Reading substitutions in a minibinder against a DUF2147 domain-containing protein

The target is a DUF2147 domain-containing protein: MRYGRNATVSGRSLGWLLTGRTIAIALAIASSISPAHAAQHRLPSGYKWGRCLLVVHGETRISGKCSYQIEKGGDFNIQGPKQVFAGIDYPDTHSGAGEMSKDYWAVIYKDGDAWAGYANGDIRDTHGEAGDWGELRREGACYVGKDVKVCLWR

The starting minibinder is: MSEEELIRRLAEAMLEYARENGIDDVTLEEVIEEIREFVREHGFPKARHSLILALRWLEDPESLSVKEFFRANKLIHKFIRALRRRKRR

Here is the predicted structure of the unmutated complex.
């Protein structure tokens, strides 16, 4: 006892009635899907793709493709490749990265004469952990602390 | 909003945020003083925009663009770092 539906519908003499209605329905469905899928690969203004390393407490959180934004003066943020941006990937929302985090991220900034940073601990966390990475030392493309390493290769 | 009102509202929101993130030994007075030091360094007209973004980040993060969000978030974490330095002896 099988449900083979496809063969049973071939006997309808009014098959051509589907032409106009089917085309309209199919076009509407394709149109509504295509824009949303295209948007999920765009980055916000000022963001670029690169390669990163993010290691926190011995855990590698990003290794390879990442997005980033660099400010004048050298402060920057990085995000893993699965990160989304609400106004880009979900254009009907207005929140930035905060509400919709889906990957690890980190921020590196200059604080006085030293470098500092922070990151989320859970991929859904948009605020970041208020932990203390201490002072980071710049070593080429990397920023290194006692228990953390962040690298960005453009 | 006056400078005093903005500083107090931001400090109250920041205190809550700090405690949610395990920084339990901070007083409102200490947070206010860190914000006042920021204002003294930059002057209130220049500091005002940054403090408003930080307050929006804490109270209504959905109102911020991605770039505004990260800039505000960074300022908040700078304050957190400064509060930790204040507690060292």
């Amino acid at each position: 006892m099988r449900y083979g539906r496809n063969a049973t519908v071939s006997g309808r003499s009014l098959g051509w009635l589907l032409t106009g209605r089917t085309i309209a329905i199919a076009l509407a469905i394709a149109s509504s899907i295509s824009p949303a899928h295209a948007a999920q690969h765009r980055l916000p203004s000022g963001y670029k793709w690169g390669r990163c390393l993010l290691v926190v407490h011995g855990e590698t959180r990003i290794s390879g493709k990442c997005s980033y934004q660099i400010e004048k003066g050298g402060d920057f943020n990085i995000q893993g490749p699965k990160q989304v941006f609400a106004g880009i990937d979900y254009p009907d929302t207005h929140s930035g990265a905060g509400e919709m985090s889906k990957d690890y991220w980190a921020v590196i900034y200059k604080d006085g004469d030293a470098w500092a940073g922070y990151a989320n601990g859970d991929i859904r966390d948009t605020h970041g952990e208020a932990g203390d990475w201490g002072e980071l030392r710049r070593e080429g493309a990397c920023y290194v602390g006692k228990d953390v390493k962040v690298c960005l290769w453009r | 909003m006056s400078e005093e009102e903005l500083i107090r509202r931001l400090a109250e929101a920041m205190l809550e945020y700090a405690r949610e993130n395990g920084i339990d030994d901070v007083t409102l007075e200490e947070v206010i003083e860190e914000i006042r030091e920021f204002v003294r360094e930059h002057g209130f007209p220049k500091a005002r925009h940054s403090l408003i973004l930080a307050l929006r980040w804490l109270e209504d993060p959905e109102s911020l663009s991605v770039k505004e969000f990260f800039r505000a978030n960074k300022l908040i974490h700078k304050f957190i770092r400064a509060l930790r330095r204040r507690k060292r002896r």

All structures and binding changes here are computed predictions, and none has been confirmed by measurement.

Does E62F+S65T weaken or strengthen binding? In the binder's loop, E62 lies against target S95 and the like-charged E99, while S65 grazes target G96. Predicted binding weakens, so the starting design remains the incumbent. F62 meets target S95 and A97, but binder F69, K74 and H77 lose contacts, which may outweigh any relief of repulsion.

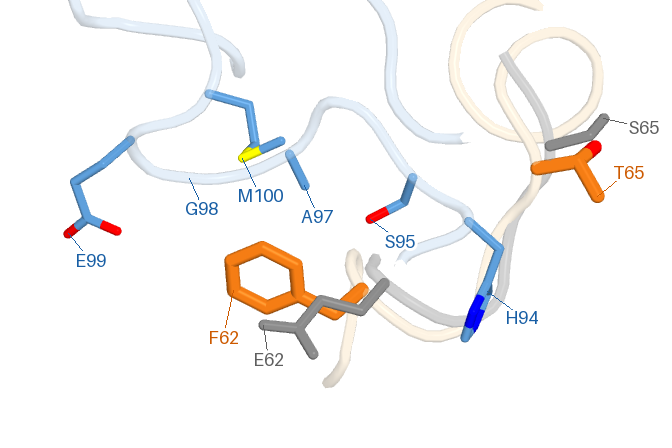
E62F+S65T near target H94, S95 and A97, with old side chains gray, new ones orange and target residues blue. These views use one predicted model apiece and draw its polar contacts as dashes; the text follows the consensus of the predictions, so the two can differ.

Is Y17F+W57Y+V66P a gain-of-affinity combination? Y17 in helix 1 brushes target H127, W57 in helix 3 rests on it, and V66 in helix 4 contacts target P44, Y47, F85 and G96. Yes, predicted affinity improves, and this becomes the incumbent. F17 and Y57 both press against H127, Y57 adding a hydrogen bond, while P66 keeps P44, Y47 and F85. A better grip on H127 may help, though no substitution is isolated.

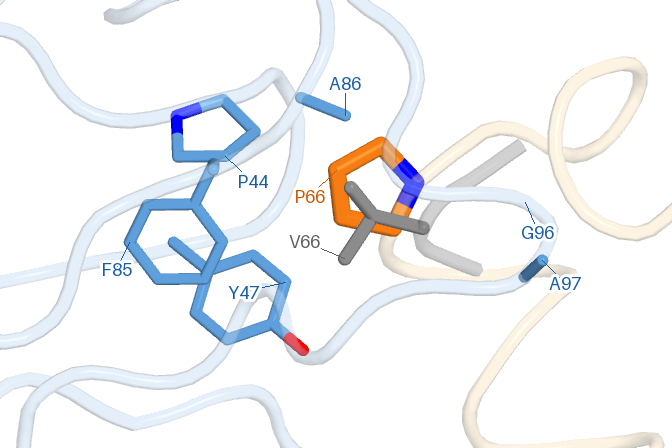
V66P beside target P44, Y47 and F85.

Is N73I+K78I likely to gain or lose affinity? In helix 4, N73 hydrogen-bonds to target Y118 and the H127 backbone, and K78 leans on target Y109. It is expected to lose affinity. Both isoleucines find aromatic neighbors, but I73 cannot make asparagine's hydrogen bonds, perhaps explaining why the binder shifts and loosens its hold on H127.

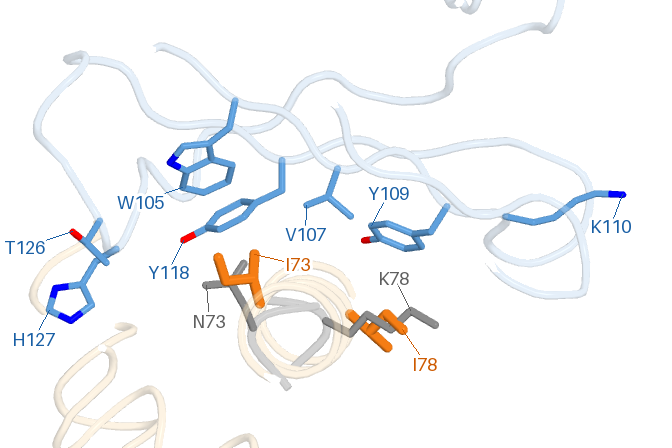
N73I+K78I among target W105, Y109, Y118 and H127.

Does K74N+K78L make the binder stickier? K74 in helix 4 forms salt bridges with target E71 and D75 and lies across V107 and Y109, the ring that binder K78 also touches. No, it is predicted to be far less sticky. The binder sits differently, and neither new residue keeps steady contact, suggesting that the lysines help anchor it.

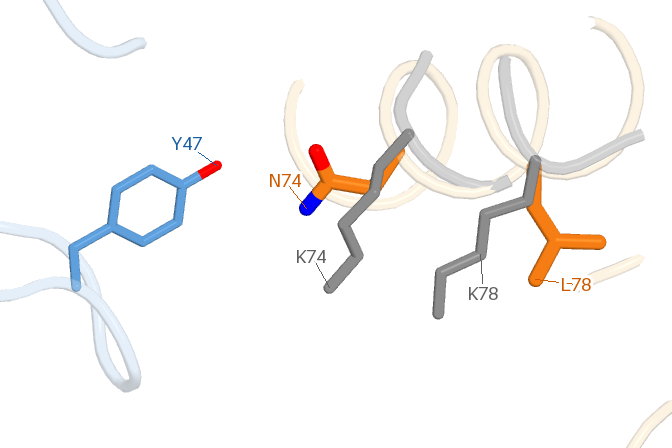
K74N+K78L with target Y47, the old binder overlaid on the new pose.

Does F70H+K74L+H77Y weaken or strengthen binding? Along helix 4, F70 contacts target N77, Q79, W105 and V107, K74 pairs with target E71 and D75, and H77 meets target Y118, H127 and G128. Computed binding weakens greatly. No reliable arrangement emerges, so lost packing and charge pairing are only a plausible explanation.

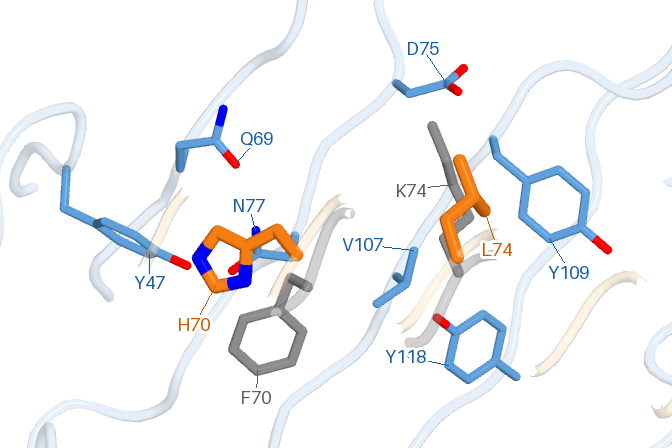
F70H+K74L overlaid on the incumbent's pose, near target D75, N77 and V107.

Is E62R+K67R+K74Q a gain-of-affinity combination? E62 now hydrogen-bonds to the target G96 backbone, K67 in helix 4 skims target Y47 and Q69, and K74 bridges target E71 and D75. No, predicted affinity is about unchanged, and the incumbent stays. R62 bonds to target H94, Q74 hydrogen-bonds to D75, and R67 takes up a salt bridge with E71. The latter two may share the work of K74.

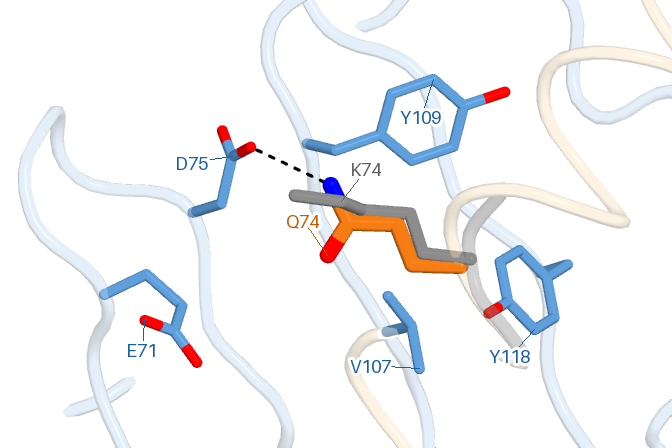
K74Q beside target E71, D75 and Y109.

Is R9E+N73T likely to gain or lose affinity? R9 in helix 1 has no lasting target contact, while N73 links target Y118 and H127. A loss is predicted. T73 keeps Y118, but the binder shifts, and its positions 57, 73 and 77 lose hydrogen bonds to H127. That may be the cost, although an indirect effect of R9E remains possible.

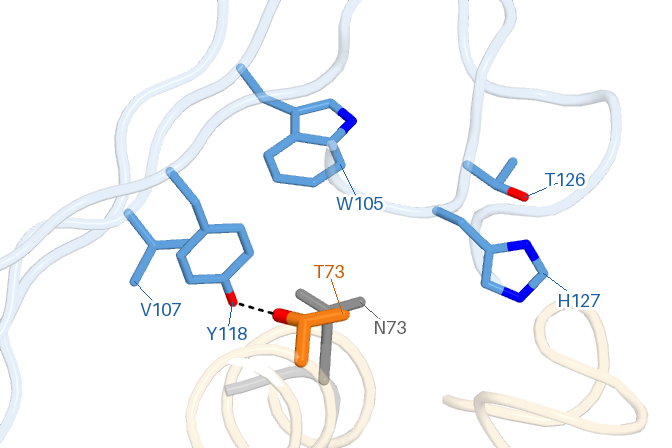
N73T near target Y118 and H127.

Does Y57F+E62Y+P66A make the binder stickier? Y57 bonds to target H127, E62 to target G96, and P66 nestles against target P44, Y47 and F85. No, it is modelled as about equally sticky and is not kept. Y62 spreads over target T93, S95, G98 and M100, F57 retains H127, and A66 loses F85, so gains and losses may cancel.

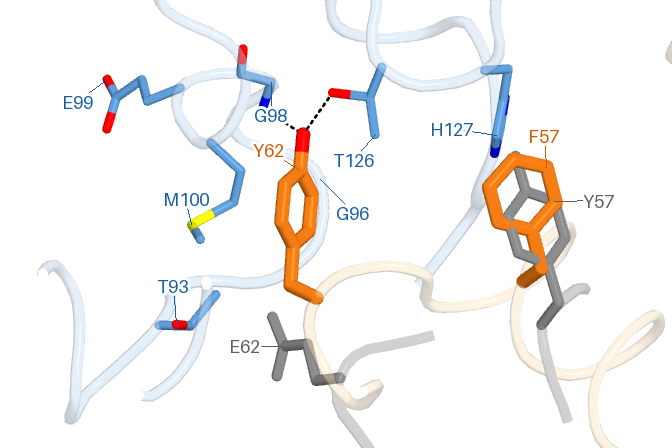
E62Y+Y57F with target T93, M100 and H127.

Does F17Y+P66I weaken or strengthen binding? F17 rests on target H127, and P66 on target P44, Y47 and F85. Predicted binding weakens sharply. I66 keeps the same partners, while Y17 only grazes H127 and G128. Poorer packing at H127 or the loss of proline's rigidity could matter, though the contacts hardly explain so large a drop.

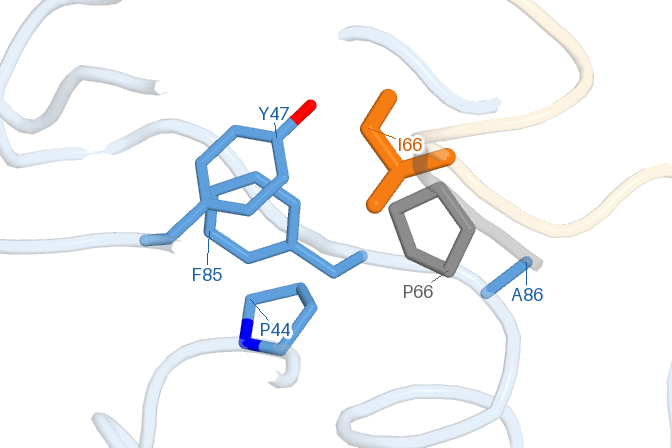
P66I against target P44, Y47 and F85.

Is E62R+R71E a gain-of-affinity pair? E62 contacts target G96, and binder R71 in helix 4 lightly touches target E71. No, it reduces predicted affinity. R62 gains a salt bridge with target E99, but the binder shifts. Since E62R appeared in a neutral variant, suspicion falls on placing a negative charge near target E71.

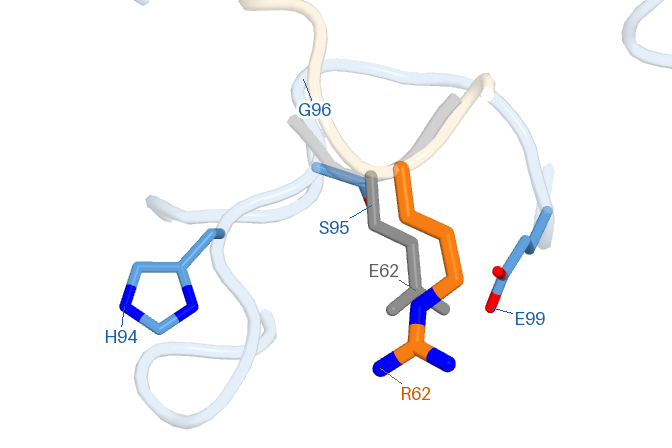
E62R near target S95, G96 and E99.

Is Y57F+K67P+K74M likely to gain or lose affinity? Y57 bonds to target H127, K67 brushes target Y47 and Q69, and K74 pairs with target E71 and D75. It is expected to lose a great deal. F57 still touches H127 and P67 meets Y47, while M74 preserves lysine's packing without its salt bridges. The missing charge probably hurts, and proline may also strain helix 4.

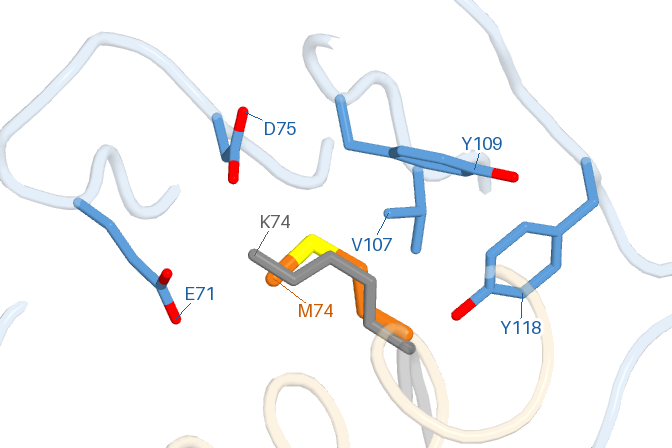
K74M among target E71, D75, V107 and Y109.

Does N73H+K74Y+H77K make the binder stickier? N73 and H77 both engage target Y118 and H127, while K74 reaches target E71 and D75. No, it is computed to be much less sticky. Its placement is too uncertain to assign contacts, but replacing this polar cluster plausibly disrupts the seating of helix 4.

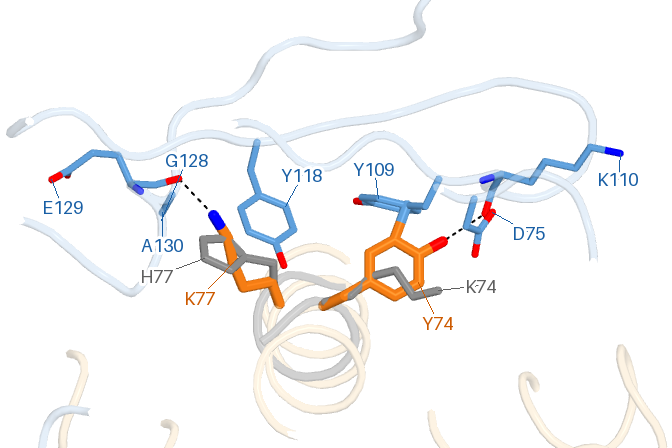
K74Y+H77K with target D75, Y109 and Y118.

Does K74Y+K78R weaken or strengthen binding? Both lysines lie against target Y109, and K74 also holds target E71 and D75. Predicted binding weakens severely, with no dependable placement. A bulky, neutral tyrosine presumably suits the acidic site poorly, and arginine at 78 does not rescue the variant.

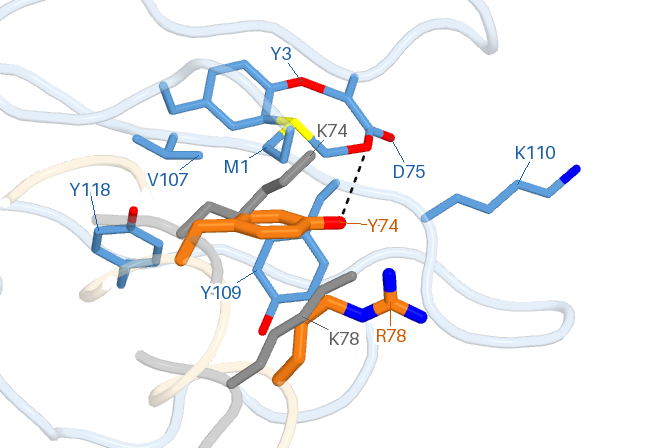
K74Y+K78R with target D75, V107 and Y109.

Is Y57T+E62F a gain-of-affinity pair? Y57 lies against and hydrogen-bonds to target H127, and E62 does likewise with target G96. Yes, predicted affinity improves, giving a new incumbent. T57 bonds to H127 through its own backbone, binder F69 gains contact with H127, and F62 covers target T93, E99 and M100. This packing may outweigh binder N73 losing target Y118. E62F sat differently in the losing variant with S65T, so its value seems to depend on context.

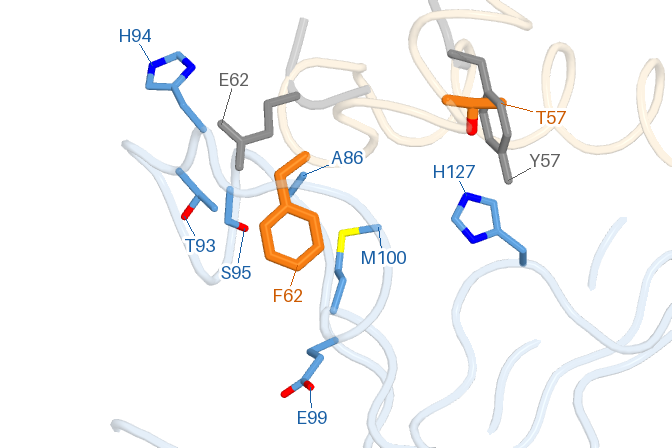
E62F+Y57T near target T93, E99, M100 and H127.

Is S65T+K67D+N73S likely to gain or lose affinity? S65 has no steady partner, K67 now rests on target Q69, and N73 holds target H127. It is predicted to lose affinity. T65 remains free, D67 largely leaves Q69, and S73 trades H127 for target Y118. Binder R71 and R81 also lose salt bridges to target E71 and D132, so poorer charge pairing may contribute.

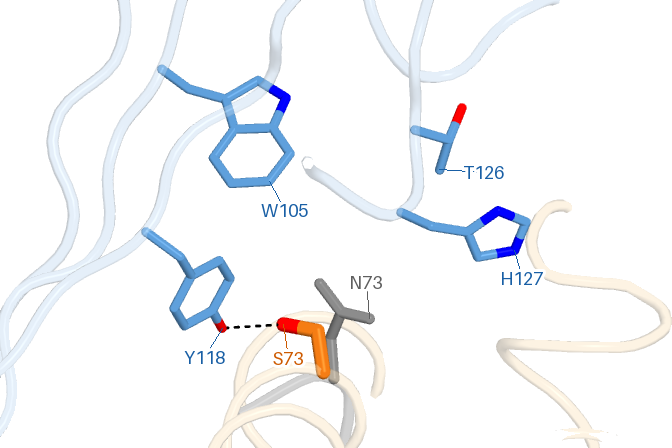
N73S beside target Y118 and H127.

Does P61W+P66L+R81F make the binder stickier? Loop residue P61 touches target G96, P66 meets target P44, Y47 and F85, and R81 in helix 4 bridges target D111 and D132. No, it is modelled as far less sticky. W61 finds no stable partner, L66 loses P44, and F81 settles on target Y109 and Y118. The added bulk apparently cannot repay the lost salt bridges and proline contacts.

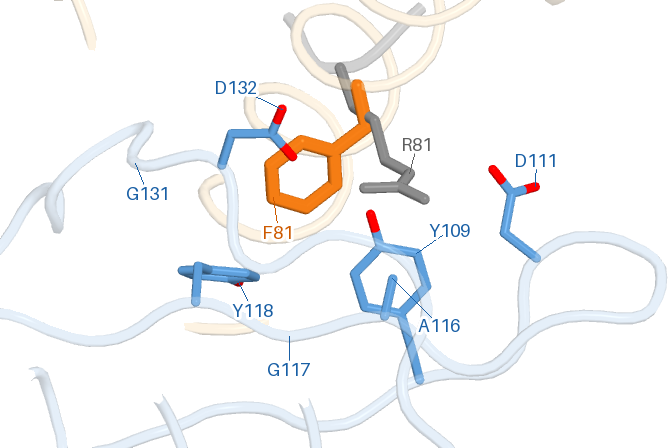
R81F among target Y109, D111, Y118 and D132.

Does T57Y+I76V weaken or strengthen binding? The backbone of T57 bonds to target H127, while I76 in helix 4 makes no regular target contact. Computed binding weakens greatly. Y57 rests on H127, binder N73 stops packing there, and binder K67 and R71 lose target Q69 and E71. Tyrosine served in an earlier incumbent, so altered packing within the binder from I76V may share the blame.

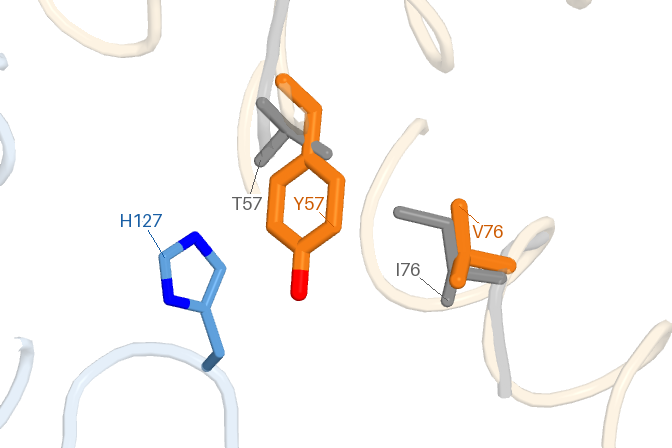
T57Y+I76V with target H127.

Is L64K+R81E+R84K a gain-of-affinity combination? Loop residue L64 grazes target A86, R81 pairs with target D111 and D132, and R84 in helix 4 bonds to the target A130 backbone. No, predicted affinity falls. K64 has no steady contact, K84 bonds to target G131 instead, and E81 makes only glancing contacts, probably because glutamate cannot pair with the aspartates.

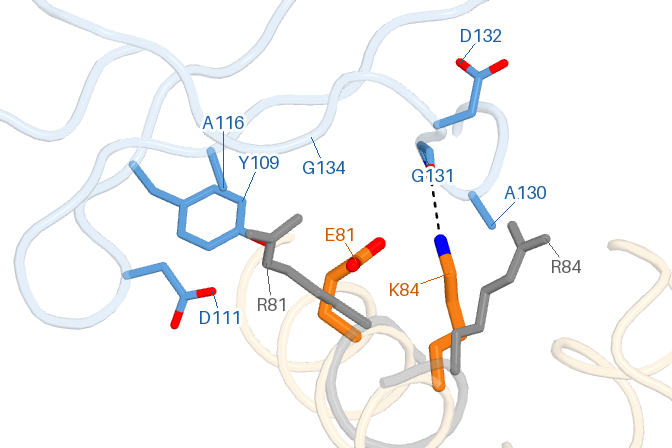
R81E+R84K near target D111, G131 and D132.

The best design carries Y17F+W57T+E62F+V66P and is predicted to bind far better than the start: MSEEELIRRLAEAMLEFARENGIDDVTLEEVIEEIREFVREHGFPKARHSLILALRTLEDPFSLSPKEFFRANKLIHKFIRALRRRKRR

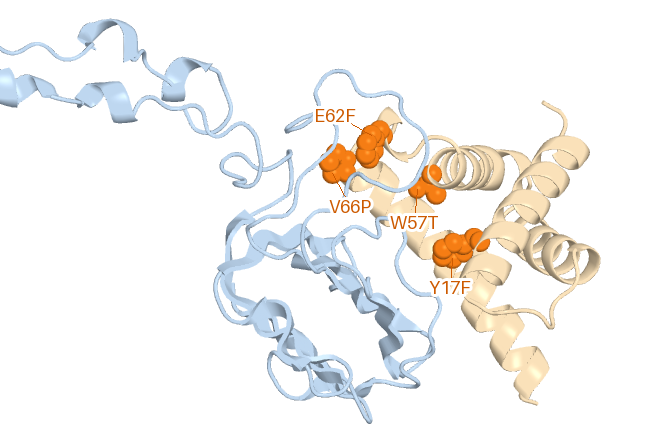
The final complex, with the target pale blue, the binder pale orange and side chains that differ from the start as orange spheres.

The predictions favor a binder whose helix 4 presents positive charges to the target's acids: R71 and K74 toward target E71 and D75, and R81, R85 and R88 toward target D111 and D132. Every variant replacing K74 fares far worse, except one with glutamine there and a new salt bridge from R67. Binder F70 supplies aromatic packing on the target's strands, while the polar N73 and H77 hydrogen-bond to the target H127 backbone.

Around that helix, the predictions favor phenylalanine at binder position 17 and threonine at 57 beside target H127, phenylalanine at 62 against target T93, E99 and M100, and proline at 66 against target P44, Y47 and F85. They disfavor variants with acids at 67, 71 or 81, hydrophobic replacements at 74 or 81, larger aliphatic residues at 66, or any tested replacement of N73. Because the substitutions come in groups, these preferences are inferences from combinations.